# Designing a minibinder against a SnoaL-like protein

The target is a SnoaL-like domain-containing protein from Bacillales: MEKSLDSVQSRTSEVFDAFRHALETGDTADFLKQVTEDFHFFVPLPLEGWNHKQEGKGRFEELVRFERSVFQMQLTPLIVLEDDDNGMVVFRSEGSLNGRHFSNELAIVFEFEGERTRCFREYVGMPLKNYENP

The starting design is a 65-residue minibinder: SEPITLFVTTEEMSDGSFLSIVISNDDSEEELEKFFEKLENAEDEEEMNKIAEEHFKAFLERIMQ

Computed backbone of the complex, before any changes:
Amino acid sequence: MEKSLDSVQSRTSEVFDAFRHALETGDTADFLKQVTEDFHFFVPLPLEGWNHKQEGKGRFEELVRFERSVFQMQLTPLIVLEDDDNGMVVFRSEGSLNGRHFSNELAIVFEFEGERTRCFREYVGMPLKNYENP
Amino acid sequence: SEPITLFVTTEEMSDGSFLSIVISNDDSEEELEKFFEKLENAEDEEEMNKIAEEHFKAFLERIMQ
């Protein structure tokens, strides 16, 4: 086994770490090294231009610039799962802007082609904290 | 203080675009009622997307002040 059993989820953890680094710092290089030439993605943003399939490495750079222009965020992985073709990370996104604190739980699903990522999709999770205080 | 939290639902539209409804715990009851009334009265998917976009932009503008 070329990778240890401890690294069965390493492909997912590695791409998520690169995704996190891009969002936290603006440095997209590690993430873009891990995607295919036909890389595409989907994000749940209700904005013209973002409400459909997004294609290419350059478009991901635009996403990072946009999100960083609005939020200073930190991403914390909570759950990492992987099967033969897919990786999923449930994570918390926390940040602040003008003294206002933000917190959401999200999931991202990476679709792999070998060791490279062909697609990702983001989902905003249920804010369980709000439901625990009825 | 409690953090701002987003609530999101997303539906794929017939033209392949997505309708994402984003609201927050920072929205007032009045703002939410007006927003959903506009969505209910929308004539088509394009208008729904514009309404969703306007609400999200207003939220962003509010938090950036």

The binder's first strand pairs with the target strand around H101 to N104 and reaches target V124 and P127. Its second strand lies against target F42, P44, P46, N51 and H52. Its second helix covers the target loop from L45 to E48 and extends to target L97 and N98.

Whether a change strengthens, weakens or maintains binding is decided by calculation, and the structures too are computed rather than measured. Each variant is built from and compared with the reference, the best design so far. Changed positions always belong to the binder, and the residues they touch belong to the target.

1. The first variant changes P to S at position 3 and I to L at position 4. The proline rests on target H101, F102 and S103, while the isoleucine touches R100 and F102 and pairs its backbone with H101 and S103. The variant is predicted to impair binding and is set aside. No reliable bound structure emerges. A rigid proline and a β-branched isoleucine may help hold this end of the strand in shape.

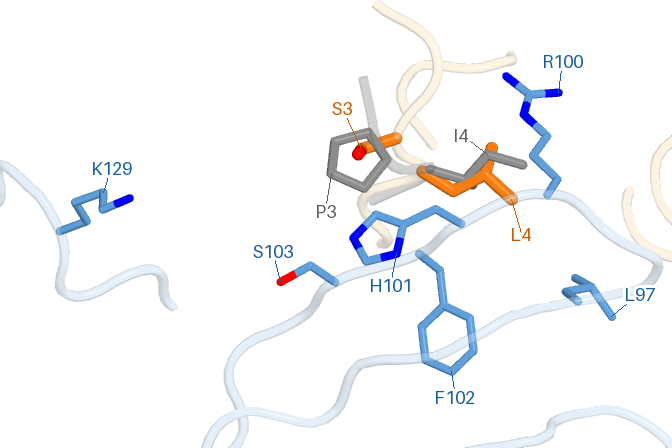
P to S at position 3 and I to L at position 4 beside target R100 to S103, with old side chains gray, new ones orange and target residues blue. Here and below, any dashes link polar atoms that lie close in one sampled model; the discussion ignores those that don't recur across predictions.

2. The changes are L to Y at position 6 and K to D at position 57. The leucine contacts target N104 and hydrogen-bonds to it through the backbone, and the lysine lies against L47. Computed binding goes down sharply, and the binder cannot be placed with confidence. Tyrosine may crowd the strand, or the short, acidic aspartate may be a poor neighbor for L47 and E48.

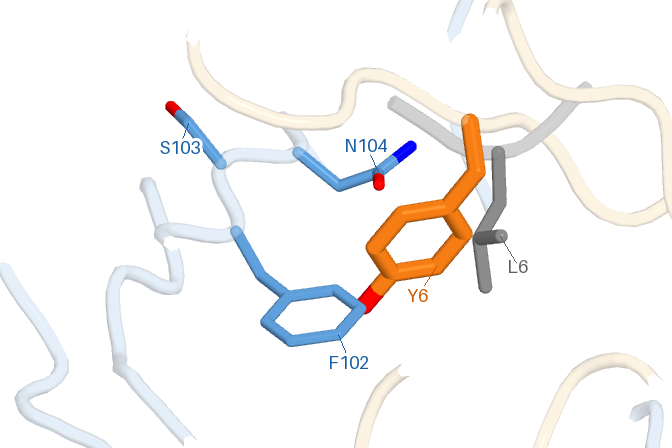
L to Y at position 6, overlaid on the reference pose, with target F102, S103 and N104.

3. This variant changes L to K at position 6, D to M at position 26 and E to Q at position 53. The leucine meets target N104, the aspartate forms a salt bridge with R100, and the glutamate touches L47 and E48, hydrogen-bonding to the E48 backbone. The calculation strongly disfavors it. The new contacts are uncertain, but methionine cannot keep the salt bridge, which is one plausible cost.

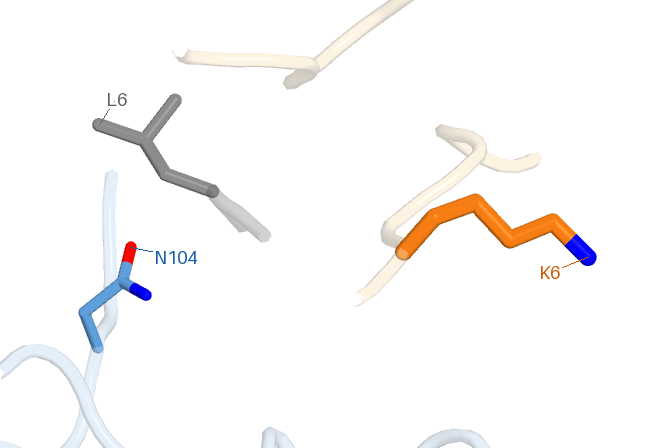
L to K at position 6, overlaid on the reference pose, with target N104.

4. D to R at position 26 is paired with N to T at position 49. The aspartate bridges to target R100, and the asparagine only grazes N51. The pair is predicted to diminish binding greatly, leaving no dependable model of the complex. Arginine probably replaces attraction to R100 with repulsion, although the threonine may contribute.

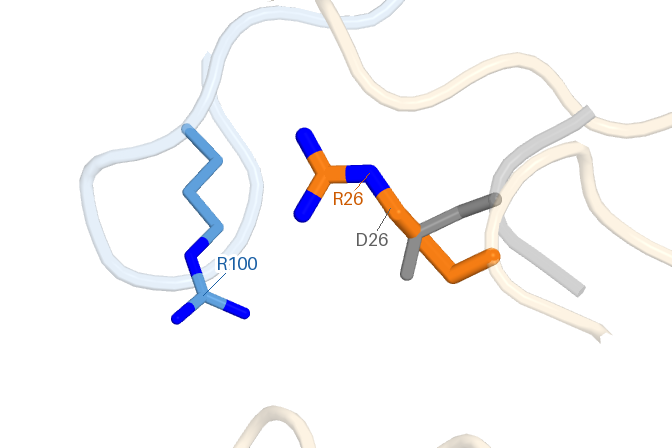
D to R at position 26, with target R100.

5. The changes are F to I at position 7 and V to I at position 8, where the old residues lie against target P127 and V124, respectively. Computed binding goes down, so the starting design remains the reference. The binder's placement is uncertain. Isoleucine may be too large at position 8, or a poor shape at position 7.

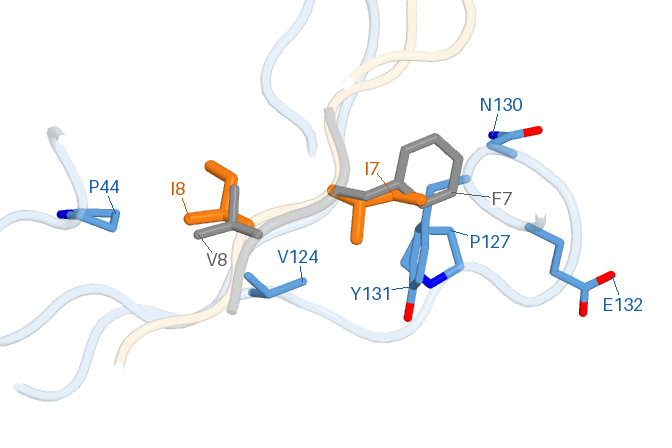
F to I at position 7 and V to I at position 8, near target P44, V124 and P127.

6. This variant changes V to A at position 8 and N to Q at position 49. The valine touches target V124, and the asparagine scarcely reaches N51. The variant is predicted to improve binding and becomes the reference. Alanine keeps the V124 contact, glutamine hydrogen-bonds to N51, and binder F7 shifts from target P127 to M126. The smaller side chain may let the strand settle closer while the longer amide reaches its partner, but their contributions are not separated.

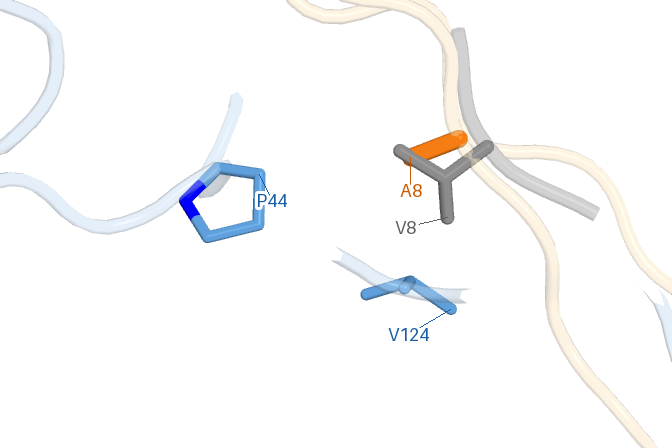
V to A at position 8, with target P44 and V124.

7. F to W at position 7 accompanies S to L at position 20. The phenylalanine now rests on target M126, and the serine on P44 and P46. The calculation strongly disfavors the variant and finds no trustworthy pose. The broad indole may not fit, or the branched leucine may sit awkwardly against the prolines.

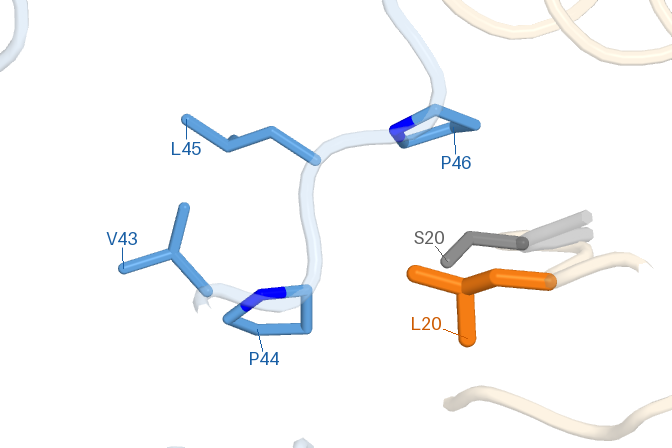
S to L at position 20, with target V43, P44, L45 and P46.

8. The changes are F to L at position 7, F to L at position 18 and M to Q at position 64. Position 7 touches target M126, position 18 contacts F42, N51 and H52 and pairs its backbone with N51, and the backbone at position 64 hydrogen-bonds to N98. Computed binding goes up, and all three changes are carried forward. Positions 18 and 64 keep their contacts, while the leucine at position 7 only brushes V124 and G125. These contacts do not explain the gain.

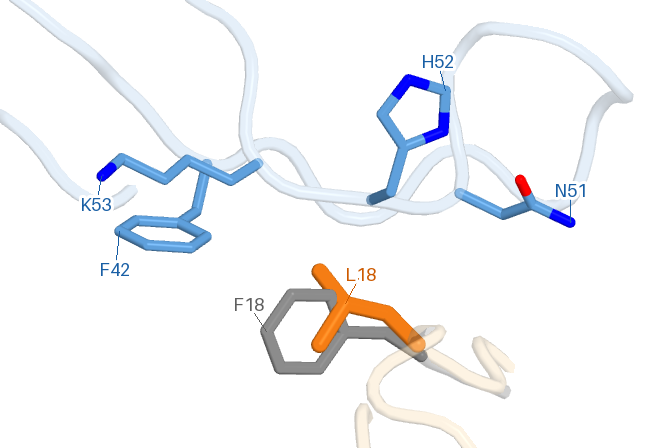
F to L at position 18, with target F42, N51 and H52.

9. This variant changes T to S at position 5 and I to T at position 63. The old threonine touches target P127, and the isoleucine lies against F71 and L97. The pair is predicted to boost binding, giving a new reference. Serine keeps P127 and hydrogen-bonds to the S103 backbone. The new threonine gives up F71, retains L97 and hydrogen-bonds to N98. Binder F59 gains contact with target L97, while binder I4 loses target F102 and binder Q64 loses its bond to target N98. Threonine plausibly suits this mixed patch by offering both a methyl and a hydroxyl group, though the serine may share the credit.

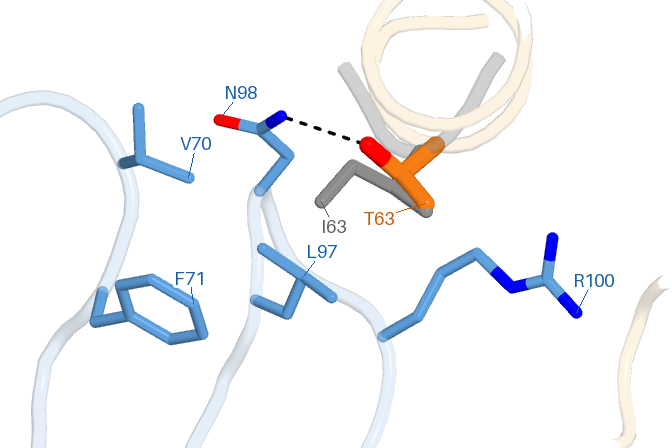
I to T at position 63, with target F71, L97 and N98.

10. The changes are E to K at position 43, F to Y at position 56 and L to M at position 60. The glutamate has no lasting target contact, the phenylalanine covers L45, P46 and L47, and the leucine grazes V70, L97 and N98. The variant is disfavored by the calculation. Lysine makes no steady contact either, and methionine settles against V70 and L97, but tyrosine loses L45, and binder E53 loses target P46. The added hydroxyl may fit poorly on this nonpolar stretch.

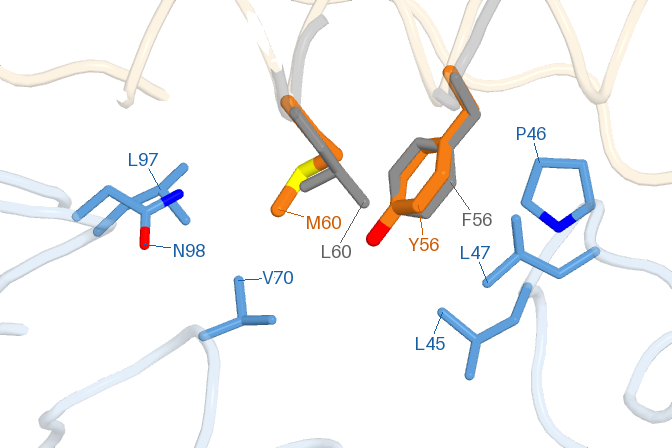
F to Y at position 56 and L to M at position 60, with target L45 to L47, V70, L97 and N98.

11. S to E at position 20 is combined with F to Y at position 56. The serine touches target P44 and P46, and the phenylalanine L45 to L47. Computed binding goes down steeply, with no reliable pose. Both changes add polar bulk against the same loop, which may be unable to accommodate them together.

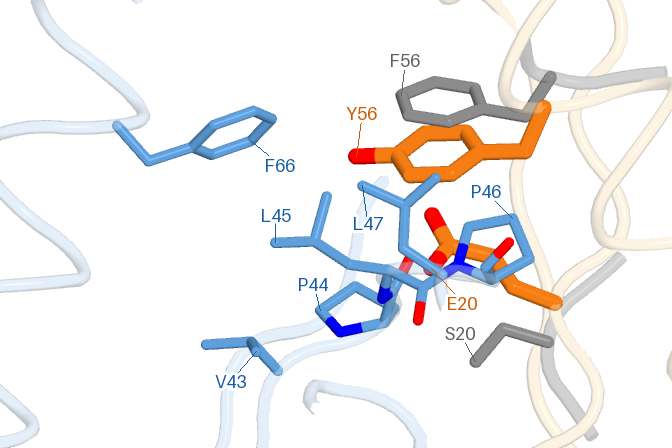
S to E at position 20 and F to Y at position 56, overlaid on the reference pose, with target V43 to L47.

12. This variant changes I to M at position 4 and T to V at position 63. The isoleucine contacts target L97 and R100 and pairs with H101 and S103, while the threonine touches L97 and hydrogen-bonds to N98. It is predicted to impair binding severely. Methionine keeps the backbone pairing but trades L97 for F102, and valine retains only L97. Binder L6, A8 and F59 lose target F102, P44 and L97, respectively. Valine resembles threonine in shape but lacks its hydroxyl, so the lost N98 bond is a likely cost, although methionine may also unsettle the strand.

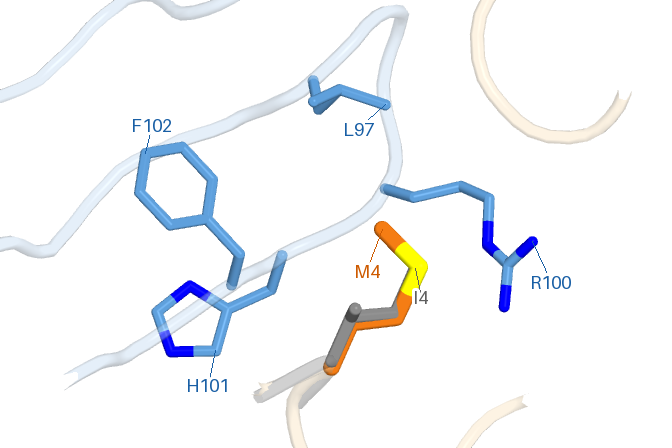
I to M at position 4, with target L97, R100, H101 and F102.

13. The changes are L to Y at position 18, S to E at position 20 and L to M at position 60. Position 18 meets target F42, N51 and H52, position 20 meets P44 and P46, and position 60 lightly touches V70, L97 and N98. The variant is predicted to diminish binding. Tyrosine preserves the old contacts, glutamate adds L45, and methionine rests on V70 and L97, but binder F56 loses target L45. That loss may outweigh the additions.

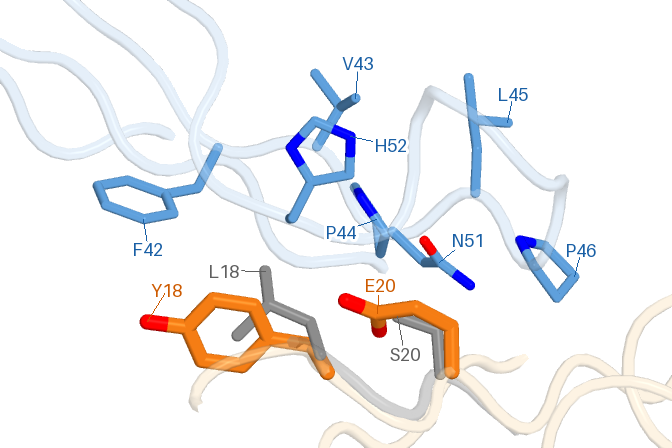
L to Y at position 18 and S to E at position 20, with target F42 to P46, N51 and H52.

14. S to A at position 5 accompanies A to F at position 8. The serine touches target P127 and hydrogen-bonds to the S103 backbone. The alanine sits against P44 and V124 and pairs its backbone with V124. The calculation strongly disfavors the variant and cannot place it reliably. Position 5 loses its hydroxyl, and a ring at position 8 probably pushes the strand away.

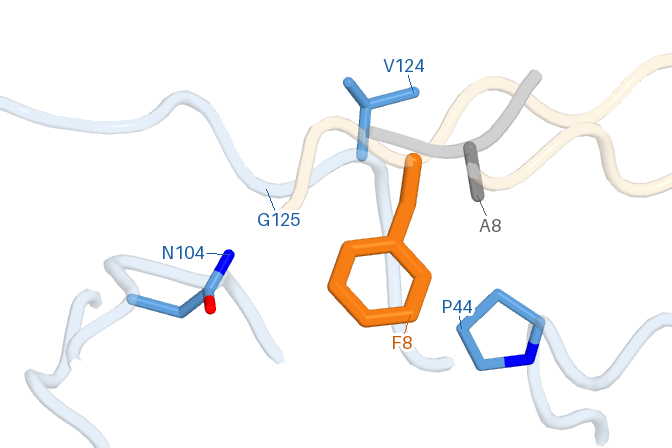
A to F at position 8, with target P44, N104, V124 and G125.

15. The changes are L to Y at position 18, S to E at position 20 and E to K at position 46. The leucine contacts target F42, N51 and H52, the serine contacts P44 and P46, and position 46 has no steady partner. Computed binding is essentially unchanged, and the reference stays. Tyrosine keeps the contacts, the new glutamate adds L45, and lysine remains unengaged, while binder Q49 loses its bond to target N51. Comparison with variant 13 suggests that methionine at position 60 is the liability there, unless the lysine compensates here.

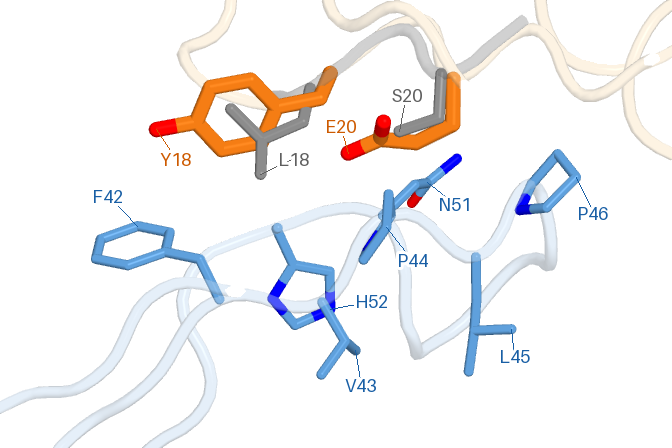
L to Y at position 18 and S to E at position 20, beside target F42 to P46, N51 and H52.

16. This variant changes A to Y at position 8, L to S at position 18 and E to M at position 53. The alanine meets target P44 and V124, and the leucine F42, N51 and H52. The glutamate touches P46 and L47 and hydrogen-bonds to the E48 backbone, close to that residue's like charge. Computed binding goes down greatly, and no dependable pose emerges. Crowding at position 8, reduced packing at 18 or the lost hydrogen bond at 53 could each outweigh any relief of repulsion.

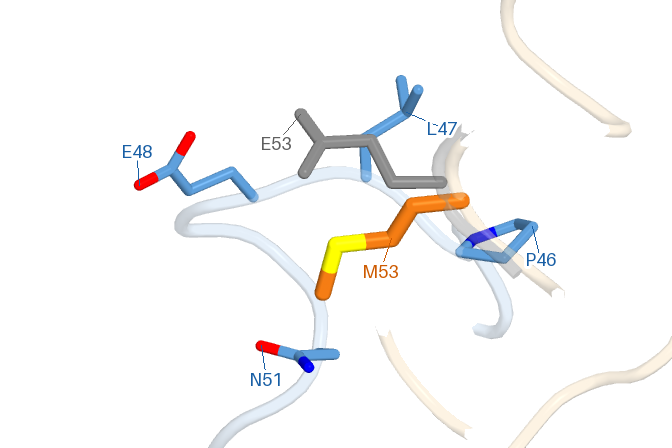
E to M at position 53, with target P46, L47, E48 and N51.

The best design is variant 9, which also carries the changes from variants 6 and 8. It has a confidently modelled interface and is predicted to bind far better than the start. Its sequence is: SEPISLLATTEEMSDGSLLSIVISNDDSEEELEKFFEKLENAEDEEEMQKIAEEHFKAFLERTQQ

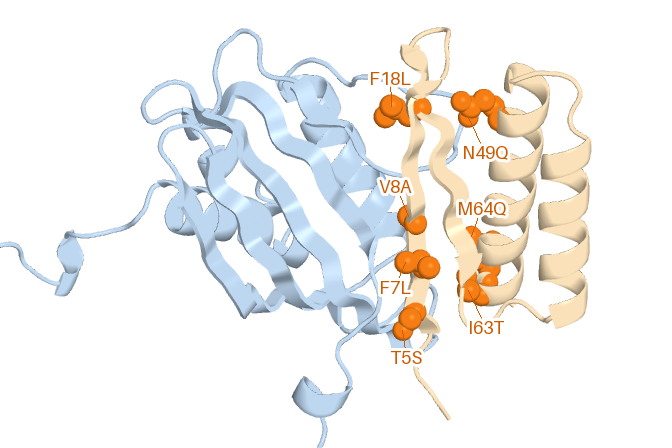
The final complex, with the target pale blue, the binder pale orange and side chains that differ from the start as orange spheres.

The predictions favor a binder whose first strand pairs with target H101 and S103 through position 4, and with target V124 through position 8. Along that strand they favor proline at 3, isoleucine at 4, a small hydroxyl-bearing residue at 5, leucines at 6 and 7, and alanine at 8. Around the target's P44 to H52 loop, they favor phenylalanine at 56 and leucine at 18, although tyrosine at 18 with glutamate at 20 can be tolerated. The preferred polar partners are aspartate at 26 for target R100, glutamine at 49 for target N51, glutamate at 53 for the target E48 backbone, and threonine at 63 for target N98.

The calculation disfavors variants with bulky residues at position 8, tyrosine at 56 or methionine at 60, and those lacking the acid at 26 or giving up the hydroxyl at 63. Because every variant combines changes, these preferences at single positions remain inferences.